Designing a nanobody against a structural protein from Carboxylicivirga

Target, a structural protein from Carboxylicivirga (possibly one domain of it): MSAPWGIRNNNPGNLIYTNIKWNGKLPKEQNKDWRFEIFIAPEYGARAMIKVLKHDIEKGKNAVPALIEEYANKFENNTAAYINTIYQDLKVNTTAKLLPTTNTLRLLVLSITRVENGGNYSSSELFDKAYSMI

Starting nanobody, with both chains numbered sequentially as shown: EVQLVESGGGLVQTGGSLRLSCTASGSISKFFRMGWYRQVPGTQYELVAGITSDGSIYYEDSVKGRFTISRDNAKNTLYLQMNSLKPEDTGMYYCAGPLEGRTRMSWGQGTQVTVSS

This is the structural model for those sequences.
Amino acid sequence: MSAPWGIRNNNPGNLIYTNIKWNGKLPKEQNKDWRFEIFIAPEYGARAMIKVLKHDIEKGKNAVPALIEEYANKFENNTAAYINTIYQDLKVNTTAKLLPTTNTLRLLVLSITRVENGGNYSSSELFDKAYSMI
Amino acid sequence: EVQLVESGGGLVQTGGSLRLSCTASGSISKFFRMGWYRQVPGTQYELVAGITSDGSIYYEDSVKGRFTISRDNAKNTLYLQMNSLKPEDTGMYYCAGPLEGRTRMSWGQGTQVTVSS
Repeated sequence: MSAPWGIRNNNPGNLIYTNIKWNGKLPKEQNKDWRFEIFIAPEYGARAMIKVLKHDIEKGKNAVPALIEEYANKFENNTAAYINTIYQDLKVNTTAKLLPTTNTLRLLVLSITRVENGGNYSSSELFDKAYSMI
Repeated sequence: EVQLVESGGGLVQTGGSLRLSCTASGSISKFFRMGWYRQVPGTQYELVAGITSDGSIYYEDSVKGRFTISRDNAKNTLYLQMNSLKPEDTGMYYCAGPLEGRTRMSWGQGTQVTVSS
């Protein structure tokens, strides 16, 4: 029994493969996935995830539907169910405007990891390690 | 924002050929990579073939030797030459890729390929 692809890639947020020079990502020659980034350790994948979420919130995608519609991969997601899960996990109502606080980012990382990978594969400890690297 | 438009799909018999085209509203050289994805209704999207800006190419095992991805930067067009088509190649084909510096894919609307037995 093997872990989900996102966890095996050390990429709990399932960030797509791009030319962005993320710390700790495998060089092109070693990334045989072609669809998603692969990181050398999970804290690097979580770090990249935090930076994406923080950037999106700062650019005005600060309501849960807008953030998740920006984040979610078109070909993998029931976006309405995703949004509802995020509301439940963050314990915010439908009118909330998110700020990129440490606690909000922590809850987003945990909730998005669970949706993307089908389990609680990120932890507050992993988040804290990743956040310290920013 | 860059728009992508696919064309070239259609109905073809087993063993036949089709050439898909994907034209970008801006320069395709601004994409880090582009790929062709296909979906059979009720299934997840499958990356069929991809090409990076530096020319590296990917093929899914089931299409190797039958499909050829290429691009023409002057025409802002990505191609998929599909030979020796099989009924299992039937699906909606999309071109997609991330622009350089972006974390999101740009997607086309798709073109239908149907391979009859």

All structures below, and every rise, fall or lack of change reported with them, are computational estimates, not measurements.

1. Problem: Arg33 sits in CDR1 of the binder. What happens on replacement of Arg33 to Gln, which stays polar but gives up the positive charge? Solution: Predicted affinity falls sharply, and the starting design remains the current lead. There, the Arg33 side chain hydrogen-bonds to the backbone of the target's Tyr17 and Arg35 and lies against Tyr17. The mutant has no reliable modelled pose, so its new contacts can't be read. Gln is shorter and uncharged, and probably can't fill the same role.

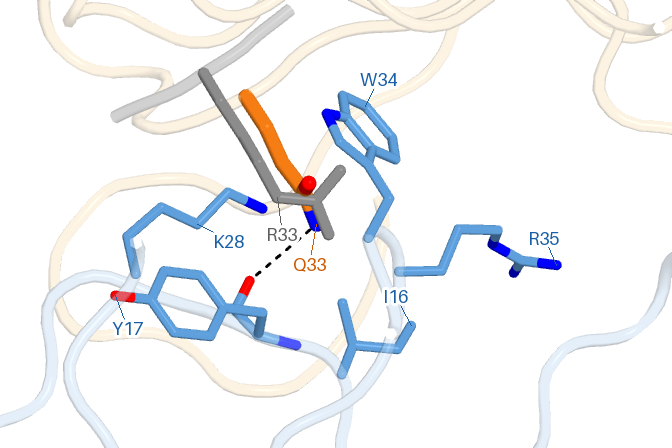
Binder replacement Arg33 to Gln, old side chain gray and new one orange, with target residues Ile16, Tyr17, Lys28, Trp34 and Arg35 in blue. These views use one predicted model apiece and draw its polar contacts as dashes; the text counts only contacts that most of the models share.

2. Problem: Thr52, in CDR2, is small and partly polar. Does the replacement Thr52 to Leu, larger and fully hydrophobic, suit this spot? Solution: The mutant comes out ahead in the prediction and becomes the current lead. Thr52 touches the target's Trp34; Leu52 keeps that contact and also reaches Lys28. Elsewhere, the binder's Pro98 loses its contact with the target's Thr18. The likely benefit is more greasy surface against the Trp34 ring.

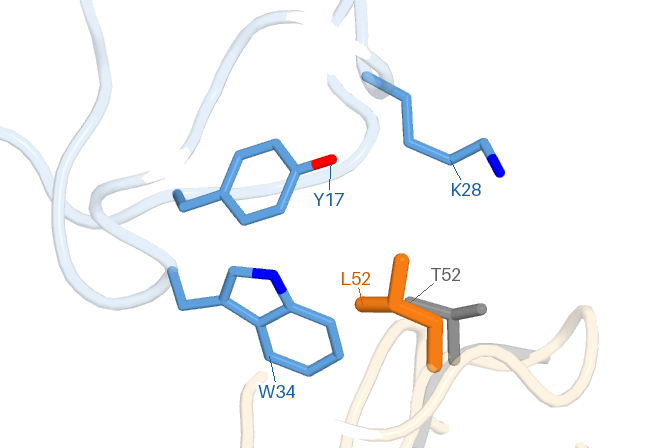
Binder replacement Thr52 to Leu, shown with target residues Tyr17, Lys28 and Trp34.

3. Problem: Met105 is a hydrophobic residue in CDR3. Can Met105 to Arg, long and positively charged, do better? Solution: The modelled interaction gets weaker, so the mutant is dropped. Met105 rests on the target's Ile16. Arg105 still does, and adds a salt bridge with the target's Glu76, while Pro98 regains Thr18. On paper that is a gain in contacts, so they don't explain the result.

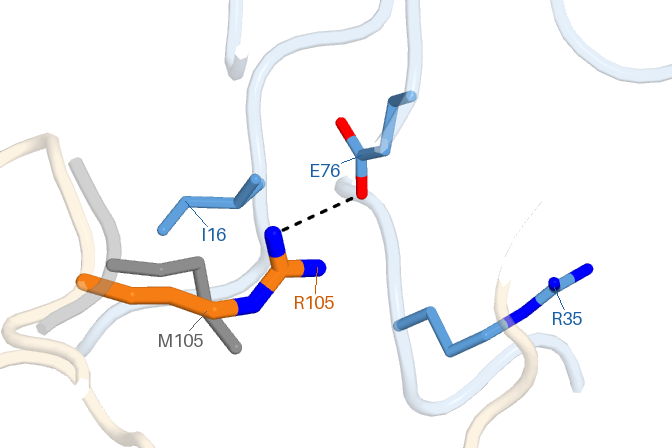
Binder replacement Met105 to Arg, shown with target residues Ile16, Arg35 and Glu76.

4. Problem: This mutant combines Tyr58 to Lys in CDR2 with Glu100 to Ser and Met105 to Arg in CDR3. How does the trio fare? Solution: It falls far behind in the prediction, and the current lead stays. In that lead, Tyr58 lies against the target's Trp34, Glu100 against Asn19 and Met105 against Ile16. The model places none of the three new side chains with confidence. Met105 to Arg is already unfavorable alone, but the shares of the other two replacements can't be separated.

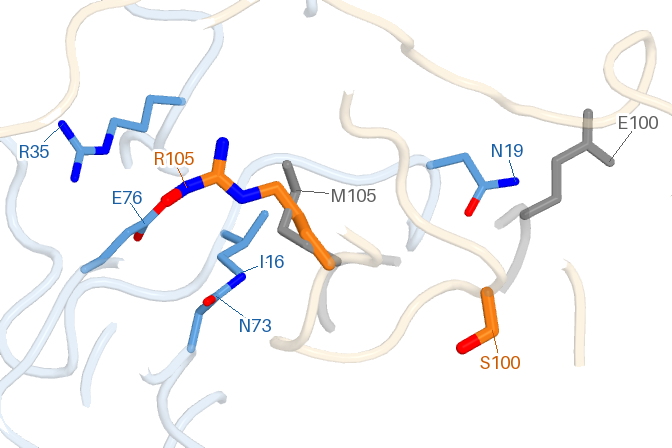
Binder replacements Met105 to Arg and Glu100 to Ser, shown with target residues Ile16, Asn19, Arg35, Asn73 and Glu76.

5. Problem: Gly50, in CDR2, has no side chain. Does Gly50 to Thr bring anything useful to the interface? Solution: Predicted affinity is essentially unchanged, and the current lead is kept. Both Gly50 and Thr50 only graze the target's Trp34. Two contacts appear elsewhere, from the binder's Tyr37 to the target's Phe75 and from Pro98 to Thr18, with no visible payoff. A small side chain that meets so little of the target probably has little to offer by itself.

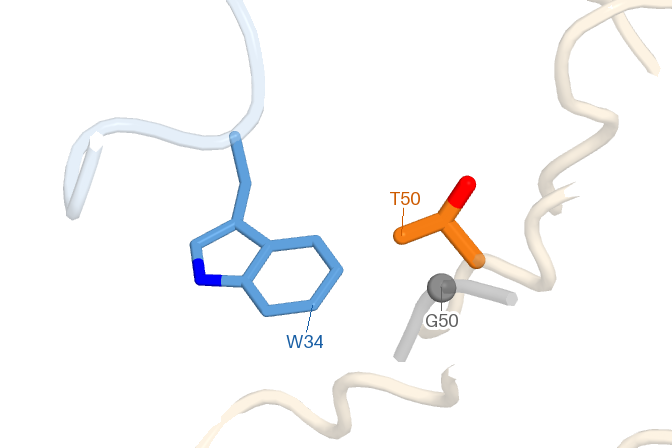
Binder replacement Gly50 to Thr, shown with target residue Trp34.

6. Problem: Gly101, in CDR3, can be given the smallest possible side chain. Is Gly101 to Ala tolerated? Solution: The mutant comes out behind in the prediction and isn't carried forward. The hydrogen bond from the residue's own backbone to the target's Asn19 survives the change, but the neighboring Glu100 loses its contact with Asn19. Even one added methyl group may be more bulk than this spot accepts.

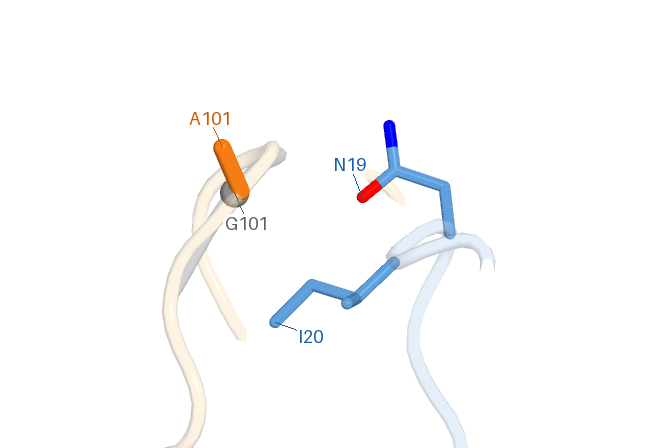
Binder replacement Gly101 to Ala, shown with target residues Asn19 and Ile20.

7. Problem: Position 52 in CDR2 now holds Leu. Would Leu52 to Pro, also hydrophobic, serve as well? Solution: No; the modelled interaction gets much weaker, and Leu52 stays in the current lead. Leu52 covers the target's Lys28 and Trp34, whereas the Pro52 mutant yields no trustworthy pose to compare. Proline's ring restrains the backbone, which may not suit this loop, though the model can't confirm it.

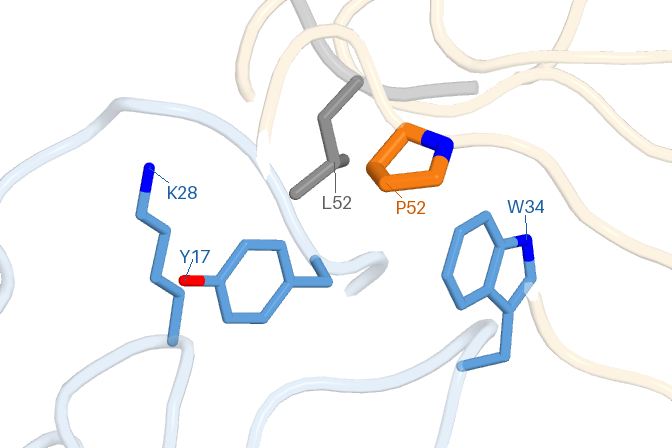
Binder replacement Leu52 to Pro, shown with target residues Tyr17, Lys28 and Trp34.

8. Problem: Three CDR2 replacements arrive together: Gly50 to Thr, Ser56 to Asp and Tyr58 to Lys. What does the group do? Solution: Predicted affinity rises, and this mutant is the new current lead. Thr50 now makes fuller contact with the target's Trp34. Ser56 already touches Trp34; Asp56 keeps that and forms a salt bridge with the target's Lys28. Tyr58 also leans on Trp34, and Lys58 does too, while touching Lys32 and hydrogen-bonding through its side chain to the backbone of Asn31 and Lys32. The new charge pairing and hydrogen bonds plausibly help, but the credit belongs to the group. Gly50 to Thr was neutral alone.

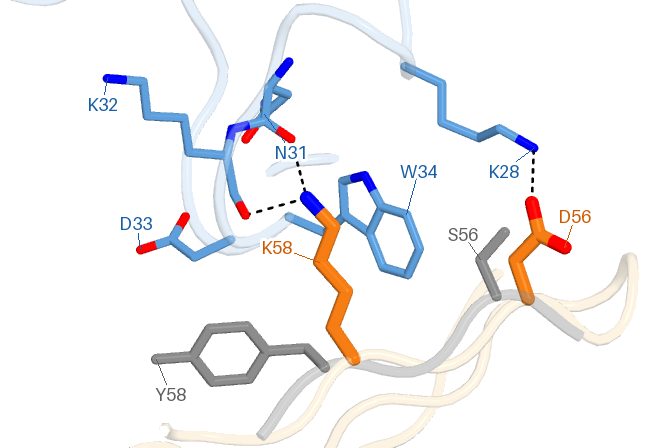
Binder replacements Tyr58 to Lys and Ser56 to Asp, shown with target residues Lys28, Asn31, Lys32, Asp33 and Trp34.

9. Problem: Back in CDR1, is Arg33 to Asn, a short polar side chain, enough at this position? Solution: The mutant falls far behind in the prediction, and Arg33 is retained. In the current lead, the Arg33 side chain hydrogen-bonds to the backbone of the target's Tyr17, Trp34 and Arg35 and lies on Tyr17. Asn33 keeps only the Tyr17 hydrogen bond. Asp56 also loses Trp34, and Lys58 loses Lys32 and its bond to Asn31, although Pro98 gains Thr18. Asn is probably too short, and it lacks arginine's charge.

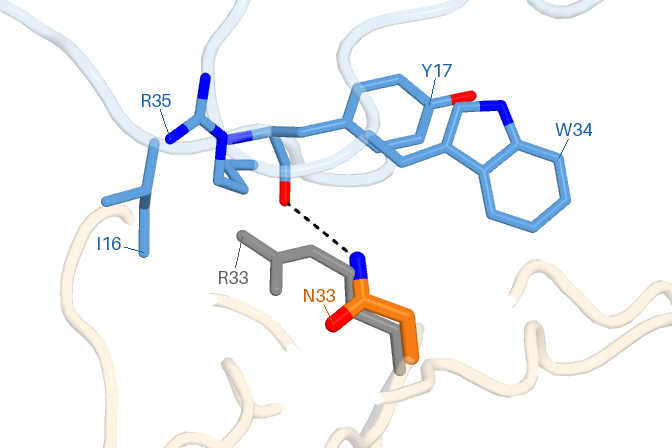
Binder replacement Arg33 to Asn, shown with target residues Ile16, Tyr17, Trp34 and Arg35.

10. Problem: Ile57, in CDR2, is hydrophobic. Does trimming it slightly, Ile57 to Val, matter? Solution: The prediction shows no real difference, so the current lead stands. Either side chain has only marginal contact with the target's Trp34. Nearby, Lys58 picks up the target's Asp33 but gives up its hydrogen bond to the Asn31 backbone. Two similar hydrophobic residues at the margin of the interface would be expected to behave alike.

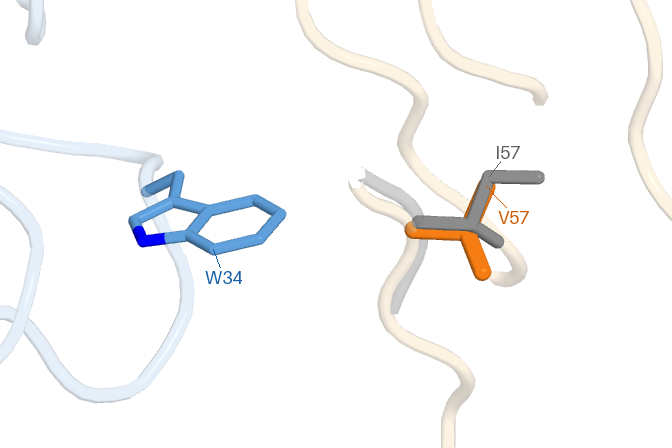
Binder replacement Ile57 to Val, shown with target residue Trp34.

11. Problem: Pro98, in CDR3, has a side chain that can't hydrogen-bond. What does Pro98 to Asn change? Solution: The modelled interaction gets stronger, and the mutant takes over as the current lead. Pro98 rests on the target's Ile16. Asn98 does the same, and its side chain adds a hydrogen bond to the backbone of Tyr17. Leu52 gains Tyr17 and Lys58 gains Asp33, while Arg33 and Arg104 lose hydrogen bonds to the backbone of Arg35 and Glu70. The polar group at position 98 is a likely source of the gain.

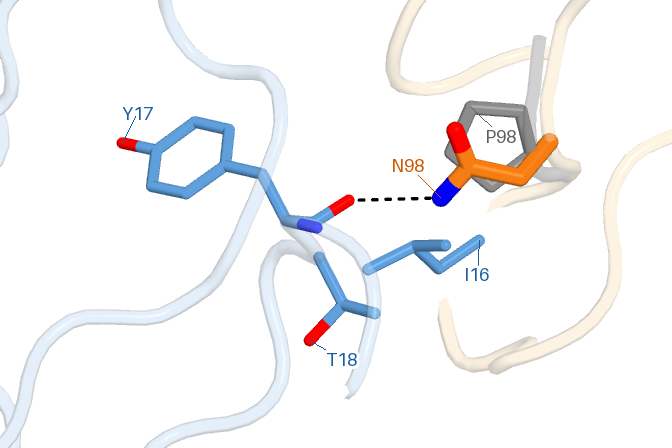
Binder replacement Pro98 to Asn, shown with target residues Ile16, Tyr17 and Thr18.

12. Problem: The surroundings of CDR3 have changed since Gly101 was last examined. Does Gly101 to Ala fare differently in this context? Solution: It again comes out behind in the prediction, and Gly101 stays. The backbone hydrogen bond to the target's Asn19 is present before and after, and no other contact changes, so the contacts don't account for the drop. As before, the extra methyl group may simply be unwelcome.

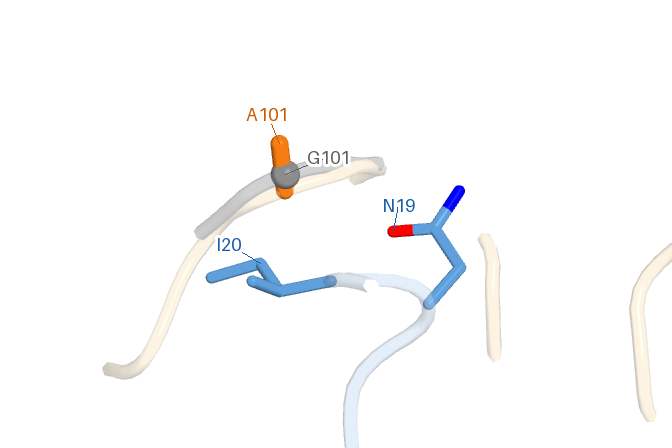
Binder replacement Gly101 to Ala in the later design, shown with target residues Asn19 and Ile20.

13. Problem: Here Phe32 to Leu in CDR1 joins Asn98 to Ser and Glu100 to Ser in CDR3. Can smaller side chains hold the same surface? Solution: Predicted affinity falls steeply, and the current lead is unchanged. Phe32 covers the target's Tyr17, Thr18 and Asn19; Leu32 meets Thr18 and Ile20 instead. Ser98 loses the Tyr17 hydrogen bond and most of its contact with Ile16, and Ser100 no longer meets Asn19. The whole binder shifts, costing Leu52 its hold on Lys28 and Trp34. Lost contact area is a reasonable explanation, but this mutant can't apportion the blame.

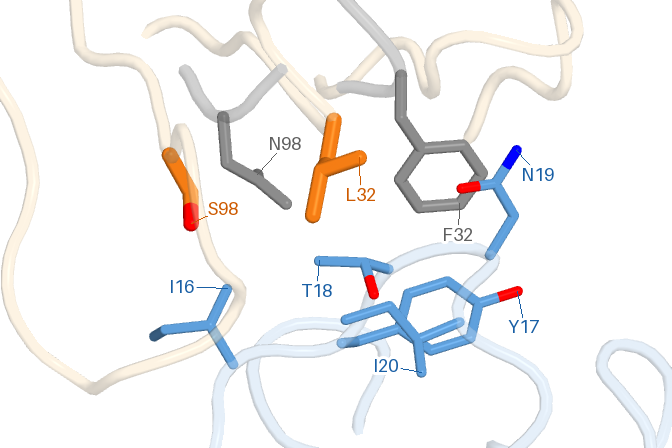
Binder replacements Phe32 to Leu and Asn98 to Ser, shown with target residues Ile16, Tyr17, Thr18, Asn19 and Ile20.

14. Problem: What does Phe32 to Leu do alone, trading an aromatic ring for a smaller aliphatic chain? Solution: The mutant again lands far behind in the prediction, and Phe32 is kept. Leu32 still touches Tyr17, Thr18 and Asn19, yet Arg33 loses its hydrogen bond to the Tyr17 backbone, Leu52 loses Tyr17 and Lys58 loses Asp33. The missing aromatic ring is the probable cause. This change alone is enough for a large drop, while the two serines of the previous mutant remain unjudged.

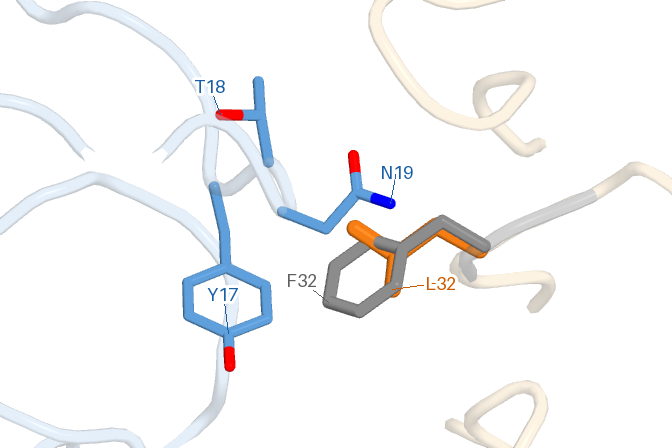
Binder replacement Phe32 to Leu alone, shown with target residues Tyr17, Thr18 and Asn19.

15. Problem: The next mutant carries Asp54 to Gln in CDR2 with Glu100 to Tyr and Gly101 to Tyr in CDR3. Does the added aromatic surface help? Solution: The modelled interaction becomes far weaker, and the current lead holds. In it, Asp54 forms a salt bridge with the target's Lys28, Glu100 touches Asn19, and the Gly101 backbone hydrogen-bonds to Asn19. The mutant's own pose is too uncertain to interpret. Losing a negative charge near Lys28 and adding two bulky rings could each hurt, but the shares can't be told apart.

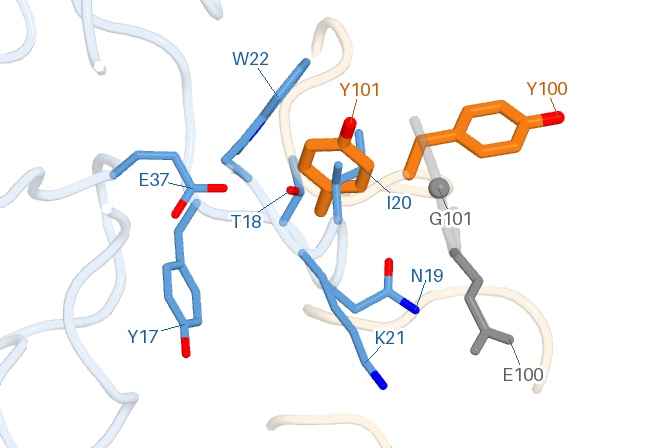
Binder replacements Gly101 to Tyr and Glu100 to Tyr, laid onto the earlier design's pose, with target residues Tyr17, Thr18, Asn19, Ile20, Lys21, Trp22 and Glu37.

The overall best is therefore the mutant that introduced Asn98. It carries Thr50, Leu52, Asp56, Lys58 and Asn98, and its predicted affinity is far above that of the starting design.

Final design: EVQLVESGGGLVQTGGSLRLSCTASGSISKFFRMGWYRQVPGTQYELVATILSDGDIKYEDSVKGRFTISRDNAKNTLYLQMNSLKPEDTGMYYCAGNLEGRTRMSWGQGTQVTVSS

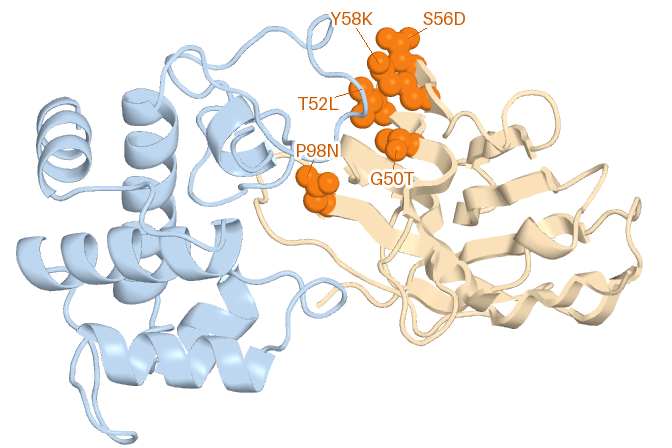
The whole final complex, target in pale blue and binder in pale orange, with the side chains that differ from the start as orange spheres.

What this target wants from a binder

The predictions favor a CDR1 that keeps Phe32 and Arg33. Position 32 wants an aromatic ring over the target's Tyr17, Thr18 and Asn19, and position 33 wants a long, positively charged side chain that reaches the backbone around Tyr17 and Trp34. Leu at 32, and Gln or Asn at 33, are all heavily penalized.

In CDR2, a hydrophobic Leu52 suits the target's Trp34 and Lys28; Thr is weaker there and Pro much worse. Acidic residues at 54 and 56 can pair with Lys28, and Lys58 can reach the backbone of Asn31 and Lys32. The support for Asp56 and Lys58 comes from a combined mutant, and Asp54 was only replaced alongside other residues. Positions 50 and 57 matter little when changed alone.

In CDR3, position 98 favors a small polar side chain such as Asn, which can touch Ile16 and hydrogen-bond to the Tyr17 backbone. Position 101 should stay Gly, since even Ala is disfavored, and position 105 prefers Met to Arg despite the salt bridge Arg can form. Glu100 looks worth keeping, but it was never tested alone. Arg104, which pairs with the target's Glu70, and the aromatic residues Tyr45, Tyr94 and Trp107 near Phe75 were never varied, so their importance is only suggested by the model.